# Fitting a nanobody to a helical patch on a hydrogenase maturation protease

This site on a hydrogenase maturation protease mixes two kinds of chemistry. Its helices expose greasy side chains right beside a histidine, an arginine and a glutamate, so a binder has to cover nonpolar surface without stranding polar groups away from water.

Target sequence: MSARVLVAGIGNIFLGDDGFGVVAARRLAEDDLPAGVEVEDYGIRCLHLAFALLEPPELLIVLDAAGRGGPPGSLYVIEPILDAPTQASDAHSASLATVFSSVRAMGGSLPPVRVVGCEPASLDEGIGLSAQVEGAVEPALALVRNILDERAGGGKG

Starting nanobody: QVQLQESGGGLVQAGGSLRLSCAASGTIVRINAMGWYRQAPGKEREFVAAIPDDGSIFYADSVKGRFTISRDNAKNTVYLQMNSLKPEDTAVYYCAVIRLDRSGREPQFYWGQGTQVTVSS

Predicted starting complex, target first:
């Protein structure tokens, strides 16, 4: 059986660059994806993602805005600490922390998680990504594809 | 505050069907999701199916294709149609109502008293 991977876009499209994860997930959904890979736009619907994780995938990849003090549009691959509350240096969103706590409260176990995060330029009210963050969308999808290739033993791995 | 009344359990032979229902009553301001869990003797309570208020549907892998969840929002009632039942489905089935506070940070669960489903071979 093929490995199962869930790629989840999260964030609030009404808060500028906080929409990064949703935009990236929607674009990824337009591509041909390997067998066993699903992509979904969850937006701010924490319960929906938590329910999906009760039948856990083998890997959860989260697309999310993530402020770490870098230049706007910078991309990060983060492996969050699942057993502890959000660390000050971890810079992942409160929404993701709520998903994790909800899964545990629902009696589930979290799979391995990777966050592909993008440094926001602006989180002000408004629909649409800044130029810096818009420009990072395709590179972010390339990072997701690299993670997927590594799991499949893609190429010579 | 929220009261849940399950019905529809019983004894059935393998391959048979049952339909569970659960009506929520009391002071109900907002229900974010309704669903079903089950607990077999000596096992942990496990997720079966859920239906959030937007109509999305989630199933445990063990019941996909055999069970169907549906919801009547006007009656605050959730249903579980269980077909092709197996002895492994024997459990107490619990209705669950899930609310999130306004911040969405902490889910609150409300549970029914449970209804016994027994599937004989």
């Amino acid at each position: 059986m093929s490995a199962r991977v869930l790629v989840a876009g999260i964030g609030n499209i009404f808060l500028g660059d906080d929409g990064f994860g949703v935009v990236a997930a929607r674009r990824l959904a337009e591509d041909d994806l390997p067998a066993g890979v699903e992509v979904e736009d969850y937006g701010i619907r924490c319960l929906h993602l938590a329910f999906a994780l009760l039948e856990p995938p083998e890997l959860l990849i989260v697309l999310d805005a993530a402020g770490r003090g870098g230049p706007p549009g910078s991309l990060y691959v983060i492996e969050p600490i699942l057993d502890a509350p959000t660390q000050a240096s971890d810079a992942h969103s409160a929404s993701l922390a709520t998903v994790f706590s909800s899964v545990r409260a629902m009696g589930g176990s979290l799979p391995p998680v990777r966050v592909v995060g993008c440094e926001p330029a602006s989180l002000d009210e408004g629909i649409g990504l800044s130029a810096q963050v818009e420009g990072a969308v395709e590179p972010a999808l390339a990072l997701v594809r690299n993670i997927l290739d590594e799991r499949a033993g893609g190429g010579k791995g | 505050q929220v009261q849940l009344q399950e019905s529809g359990g019983g004894l059935v032979q393998a391959g048979g069907s049952l339909r569970l229902s659960c009506a929520a009553s009391g002071t109900i301001v907002r229900i974010n999701a309704m669903g079903w869990y089950r607990q077999a003797p000596g096992k942990e309570r496990e997720f079966v199916a859920a239906i959030p208020d937007d109509g999305s549907i989630f199933y445990a892998d063990s019941v996909k294709g055999r069970f169907t969840i549906s919801r009547d929002n006007a009656k605050n009632t959730v249903y579980l149609q269980m077909n092709s039942l197996k002895p492994e489905d024997t459990a107490v089935y619990y209705c669950a109502v899930i609310r999130l506070d306004r911040s969405g940070r902490e889910p609150q669960f409300y549970w029914g008293q449970g209804t016994q489903v027994t599937v004989s071979s």

All structures and outcomes here come from computation, and none from measurement. Numbering runs sequentially along each chain, without an antibody scheme.

In the starting model, binder Ala33, Phe47, Ala50, Pro52, Phe58 and Ile98 surround target Phe51. CDR2 also meets target His48, while CDR3 reaches target Leu47, Ser102, Ala105 and Met106. Each mutant is made from the running best, and its replacements carry forward only where I say so.

## CDR3 and CDR2 across the helices

The first mutant changes proline 107 to valine in CDR3, where the proline rests against target Ser102. The likely effect is that predicted binding gets stronger, and Val107 joins the running best. Valine keeps the same partner, so the contacts don't explain the gain. Its branched shape or freer backbone may fit the helix better.

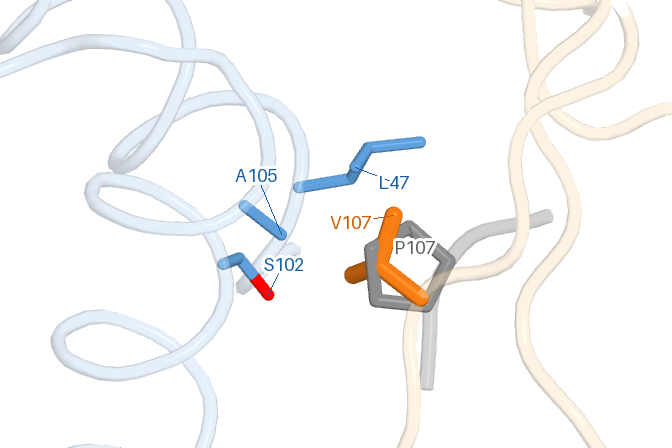
Proline 107 to valine, with the old side chain gray, the new one orange, and target Leu47, Ser102 and Ala105 blue. The close-ups each come from a single predicted structure, whose polar contacts are dashed; the text follows the consensus of the predictions, so the two can differ.

Next is phenylalanine 58 to tyrosine, a CDR2 ring lying against target His48, Phe51 and Ala52. In modelled binding, this presumably puts the binder on par with the running best, so Phe58 stays. Tyrosine keeps those contacts, but hydrogen bonds disappear between binder Ser56 and target His48, and between the binder's Asp61 backbone and target Glu55. The hydroxyl seems tolerated without offering a net benefit here.

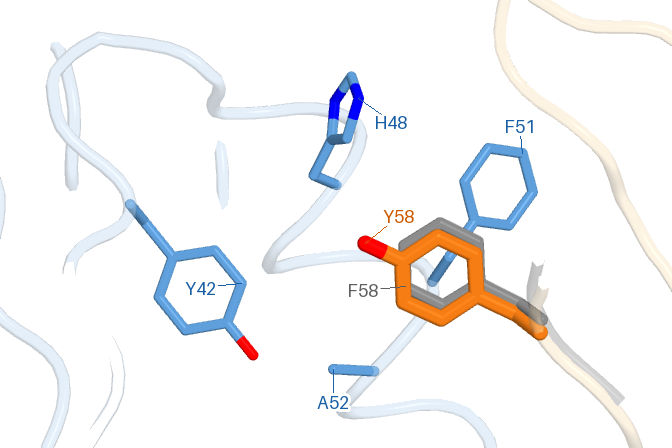
Phenylalanine 58 to tyrosine, with target Tyr42, His48, Phe51 and Ala52.

Glycine 104 to tyrosine alters a CDR3 residue that only grazes target Thr98. The thing to know is that it greatly weakens the predicted interaction. No reliable bound arrangement emerges. The loop may need glycine's unusual backbone angles, or may lack room for a ring.

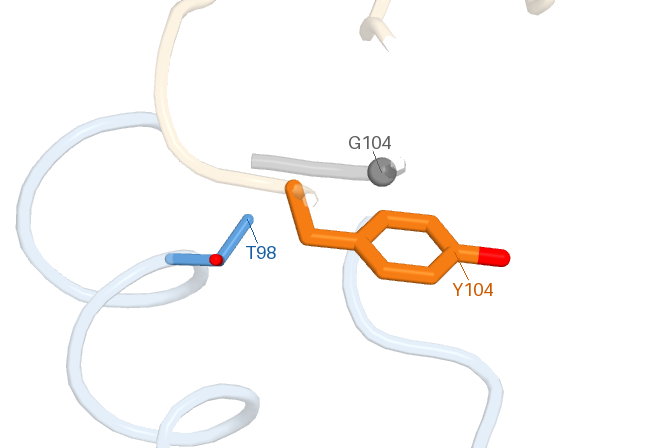
Glycine 104 to tyrosine, with target Thr98.

Now combine phenylalanine 58 to tyrosine, glycine 104 to leucine and arginine 105 to valine. The first two sit as above, while the CDR3 arginine brushes target Ala88, Ala94, Thr98 and Ser101. Computed affinity falls sharply, and the binder's placement becomes uncertain. Since Tyr58 alone is tolerated, suspicion falls on the CDR3 pair, though neither is isolated.

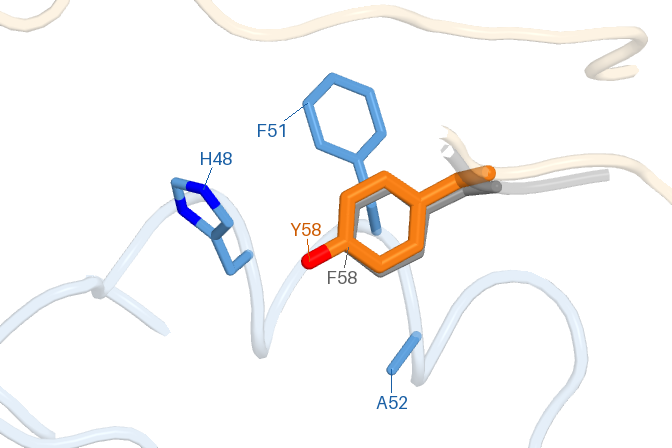
Phenylalanine 58 to tyrosine within this combination, with target His48, Phe51 and Ala52.

## Around target Leu47 and His48

This mutant makes asparagine 32 to lysine in CDR1, plus serine 56 to threonine and tyrosine 59 to phenylalanine in CDR2. The asparagine leans on target Leu47, the serine hydrogen-bonds to target His48, and the tyrosine skims target Glu55. The expected effect is that binding gets weaker. Lys32 hardly reaches the leucine, Thr56 touches the histidine without the hydrogen bond, and Phe59 still skims the glutamate. Either lost interaction could account for the drop.

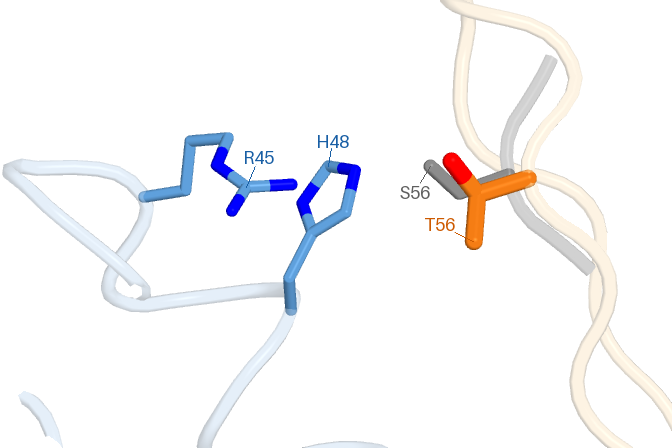
Serine 56 to threonine, with target Arg45 and His48.

Take proline 52 to asparagine, at a CDR2 position nestled against target His48 and Phe51. For binding, this is predicted to leave the mutant far inferior to the running best. The model finds no convincing complex. My inference is that a polar amide pays heavily for leaving water to sit against the target's phenyl ring.

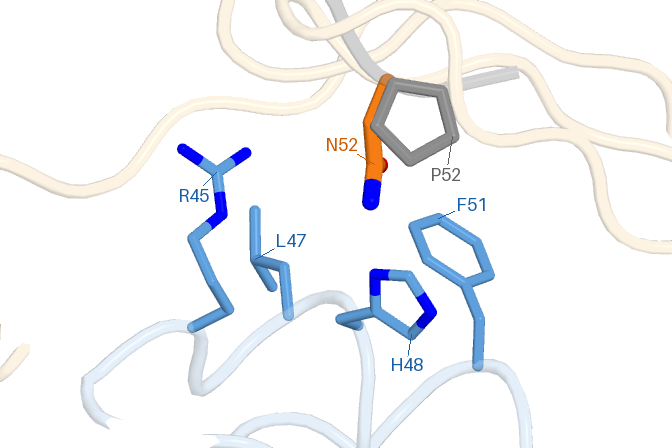
Proline 52 to asparagine, with target Arg45, Leu47, His48 and Phe51.

Alanine 50 to methionine, aspartate 54 to alanine and glycine 104 to leucine arrive together. In CDR2, Ala50 touches target Phe51 and Asp54 hydrogen-bonds to target His48, while Gly104 lies near target Thr98. The set severely weakens the computed interaction, leaving no dependable geometry to inspect. Crowding by methionine, a missing hydrogen bond and loop strain are all plausible.

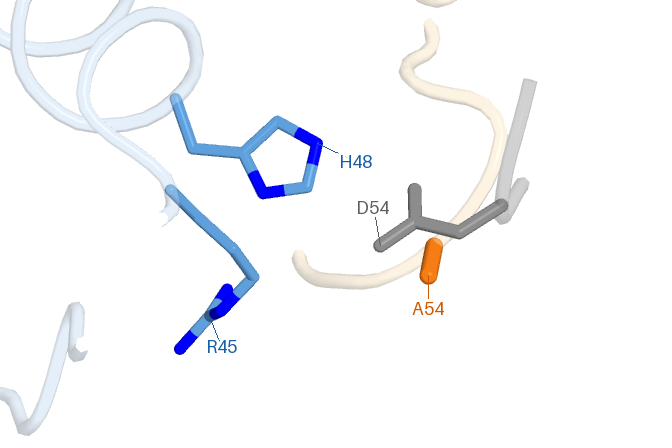
Aspartate 54 to alanine, with target Arg45 and His48.

## The pocket around target Phe51 and its flanks

Consider phenylalanine 58 to methionine, tyrosine 59 to serine and isoleucine 98 to threonine. Phe58 and CDR3's Ile98 both contact target Phe51, the isoleucine also meets target Leu47, and Tyr59 is just within reach of target Glu55. For this mutant, predicted affinity falls steeply. Its contacts can't be read with confidence, but shrinking these side chains and adding polarity probably erodes the pocket.

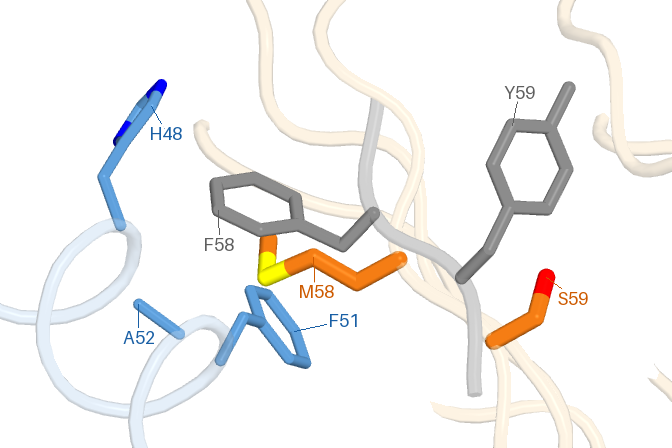
Phenylalanine 58 to methionine and tyrosine 59 to serine, with target His48, Phe51 and Ala52.

Another mutant carries phenylalanine 58 to aspartate, tyrosine 59 to histidine and arginine 105 to tryptophan. The phenylalanine sits against target Phe51 and its neighbours, whereas the other two make only glancing contacts. The likely effect is much weaker modelled binding, with no settled position on the target. A carboxylate beside nonpolar surface is a reasonable suspect, but the bulky tryptophan or the histidine could also contribute.

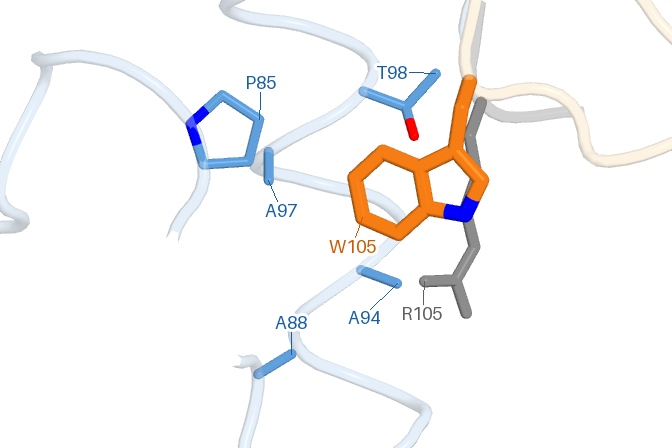
Arginine 105 to tryptophan, with target Pro85, Ala88, Ala94, Ala97 and Thr98.

Within CDR3 come isoleucine 98 to threonine, valine 107 to alanine and glutamine 108 to serine. Ile98 covers target Leu47 and Phe51, Val107 meets target Ser102, and Gln108 has no consistent partner. As a binder, the result is computed to be far inferior to the running best. No trustworthy complex forms in the model, perhaps because nonpolar bulk is trimmed against both helices at once.

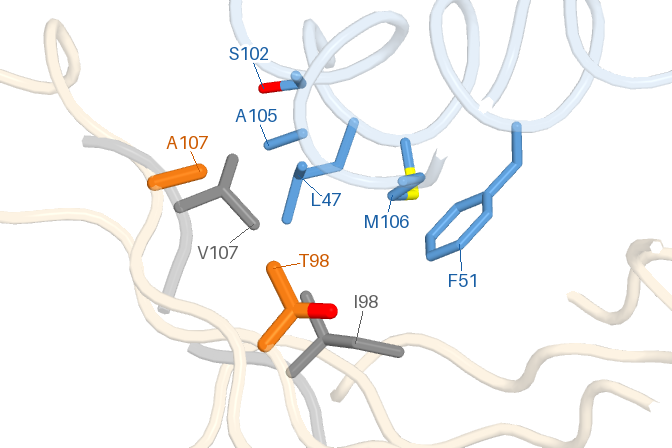
Isoleucine 98 to threonine and valine 107 to alanine, with target Leu47, Phe51, Ser102, Ala105 and Met106.

Isoleucine 98 to leucine changes only the residue bridging target Leu47 and Phe51. The thing to know about this replacement is that it drastically weakens the predicted interaction. The binder can no longer be placed reliably. Because these side chains are isomers, shape is the probable issue: isoleucine branches next to the backbone, which may both fill the space and steady the base of CDR3.

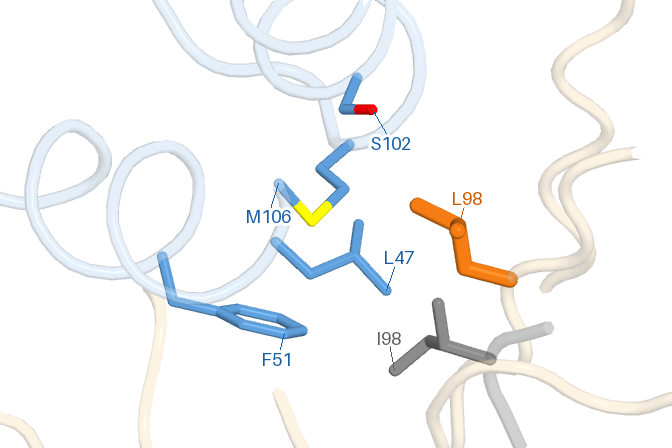
Isoleucine 98 to leucine, with target Leu47, Phe51, Ser102 and Met106.

Back in CDR2, proline 52 to histidine, aspartate 54 to glycine and phenylalanine 58 to tryptophan all alter neighbours of target His48. The proline and phenylalanine also touch target Phe51. Expected affinity drops far below the running best, and the bound geometry is unresolved. Larger rings may overfill the pocket while glycine removes a polar partner, but these effects can't be separated.

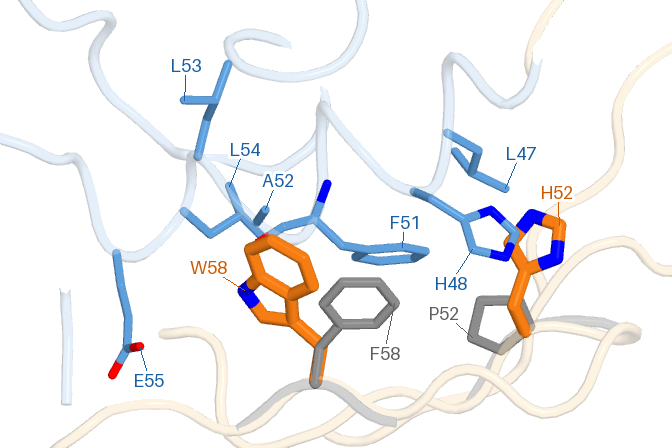
Phenylalanine 58 to tryptophan and proline 52 to histidine, overlaid on the earlier design's pose, with target residues including His48, Phe51 and Glu55.

Then comes phenylalanine 58 to leucine with tyrosine 59 to lysine and arginine 105 to tryptophan. These positions respectively meet target Phe51, graze target Glu55 and brush the surface around target Ala94. The predicted effect is that binding gets much weaker, without a credible docking arrangement. Leucine may be a poor substitute for a flat ring, although its companions cloud that reading.

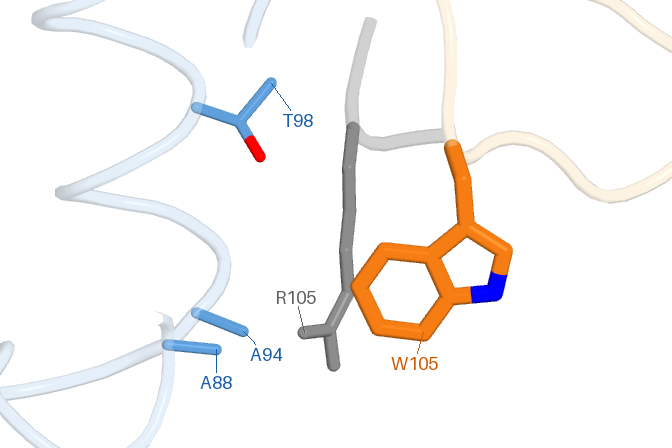
Arginine 105 to tryptophan, overlaid on the earlier design's pose, with target Ala88, Ala94 and Thr98.

## From target Met106 back to His48

Phenylalanine 109 to tyrosine adds a hydroxyl to the CDR3 ring covering target Ala105 and Met106. In computed binding, this presumably makes the mutant far inferior to the running best. There is no secure model of the new contacts. Neither target side chain offers a good hydrogen bond, so the hydroxyl may be buried unsatisfied or may simply not fit.

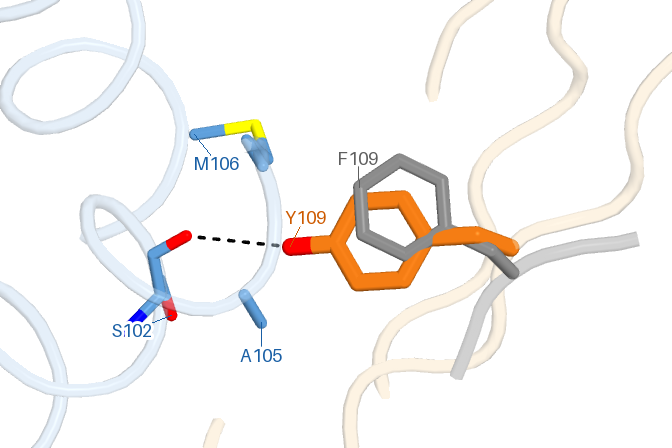
Phenylalanine 109 to tyrosine, with target Ser102, Ala105 and Met106.

Aspartate 54 to leucine acts on the CDR2 residue that touches and hydrogen-bonds to target His48. The replacement strongly weakens the modelled interaction, and no clear binding mode remains. Leucine is roughly similar in shape but lacks charge and side-chain hydrogen bonding, suggesting that this edge of the site needs a polar partner.

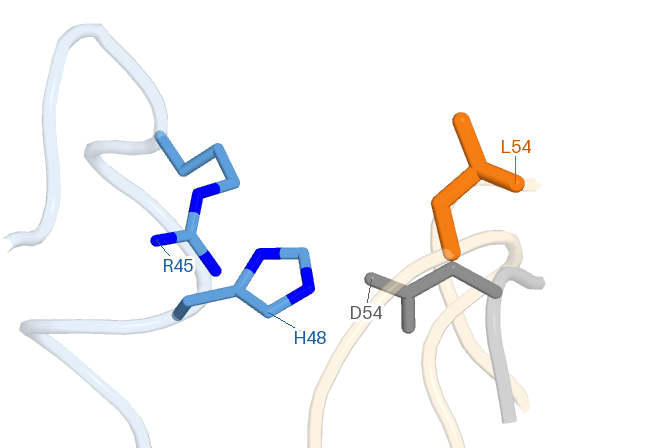
Aspartate 54 to leucine, with target Arg45 and His48.

Proline 52 to leucine revisits the CDR2 position against target His48 and Phe51. Predicted affinity rises substantially, and Leu52 enters the running best alongside Val107. Leucine retains both contacts and also reaches target Leu47. Given the opposite result with similarly sized asparagine, the gain probably comes from extending nonpolar surface into the greasy patch.

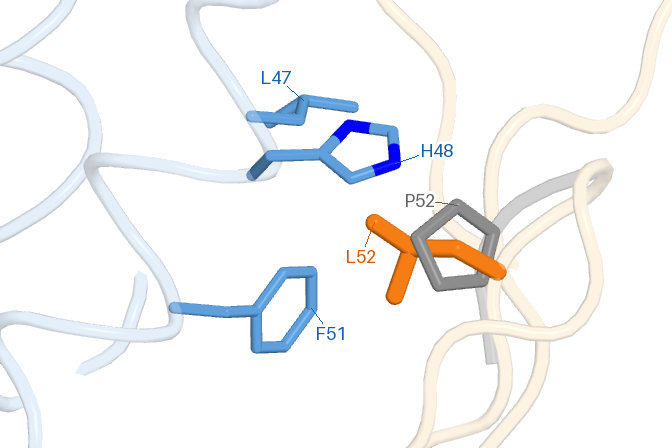
Proline 52 to leucine, with target Leu47, His48 and Phe51.

## The outer loops and the rim

Serine 103 to glycine changes a CDR3 residue with no persistent target contact. The likely effect is that computed binding gets weaker, so the serine stays. Glycine has no steady partner either, and the contacts offer no explanation. Extra loop flexibility is one possibility, though its cost may depend on the surrounding sequence.

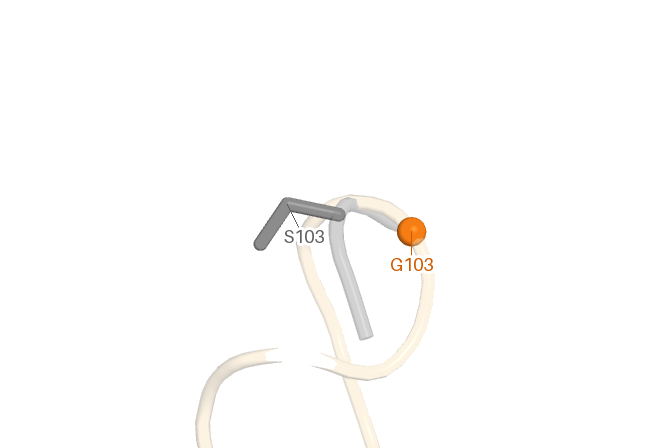
Serine 103 to glycine, with no target residue near enough to draw.

Isoleucine 31 to aspartate in CDR1 comes with phenylalanine 58 to tyrosine and serine 103 to glycine. Of the old residues, only Phe58 steadily contacts the target, at His48, Phe51 and Ala52. In predicted binding, the combination is superior to the running best, and all three replacements are kept.

Asp31 and Gly103 have no stable partners, while Tyr58 now lies against target Phe51, Ala52 and Glu55. Binder Asp53 takes over the hydrogen bond to target His48 from Asp54, which forms a salt bridge with target Arg45. The binder's Tyr59 backbone gains a hydrogen bond to target Glu55. Meanwhile, binder Asn32 loses its packing against target Leu47, as does binder Phe47 against target Phe51.

The reorganized polar network plausibly outweighs those losses, but no single replacement earns the credit. Asp31 is never tested alone, Tyr58 is neutral in an earlier background, and Gly103 by itself is unfavorable.

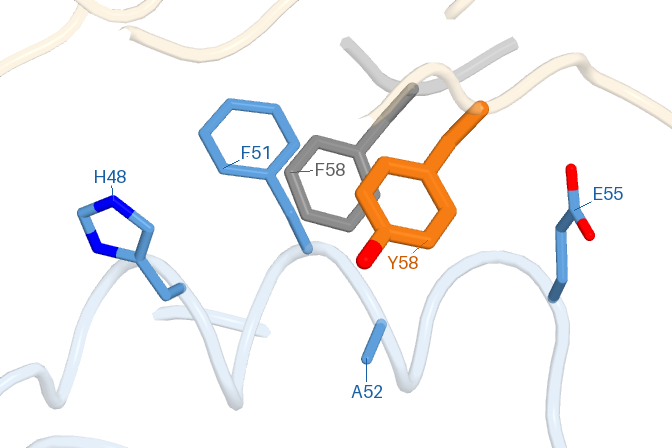
Phenylalanine 58 to tyrosine, with target His48, Phe51, Ala52 and Glu55.

## The interface as a whole

That mutant is the overall best, and is predicted to bind far better than the start through a confidently modelled interface. It carries isoleucine 31 to aspartate, proline 52 to leucine, phenylalanine 58 to tyrosine, serine 103 to glycine and proline 107 to valine.

Final sequence: QVQLQESGGGLVQAGGSLRLSCAASGTIVRDNAMGWYRQAPGKEREFVAAILDDGSIYYADSVKGRFTISRDNAKNTVYLQMNSLKPEDTAVYYCAVIRLDRGGREVQFYWGQGTQVTVSS

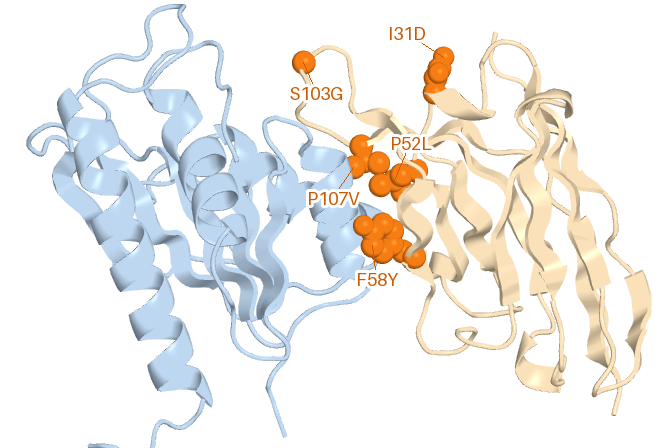
The final complex, with the target pale blue, the binder pale orange, and side chains that differ from the start as orange spheres.

The predictions favor a closely fitted nonpolar pocket around target Phe51, built from binder Ala33, Ala50, Leu52, Ile98 and a phenylalanine or tyrosine at 58. Leucine at 52 and isoleucine at 98 have the clearest support from single replacements. Against target Ser102, Ala105 and Met106, they favor valine at 107 and phenylalanine at 109.

At the rim, the favored design supplies polar partners: Asp53 for target His48, Asp54 for target Arg45, and Lys64 and the Tyr59 backbone for target Glu55. Of these, only position 54 is tested alone.

On the binder, the predictions argue against asparagine at 52, leucine at 54 or 98, a bulky residue replacing Gly104, and a hydroxyl on the ring at 109. They favor matching the shape of the greasy centre closely, where even conservative replacements can be costly, while keeping charged groups paired at its edge.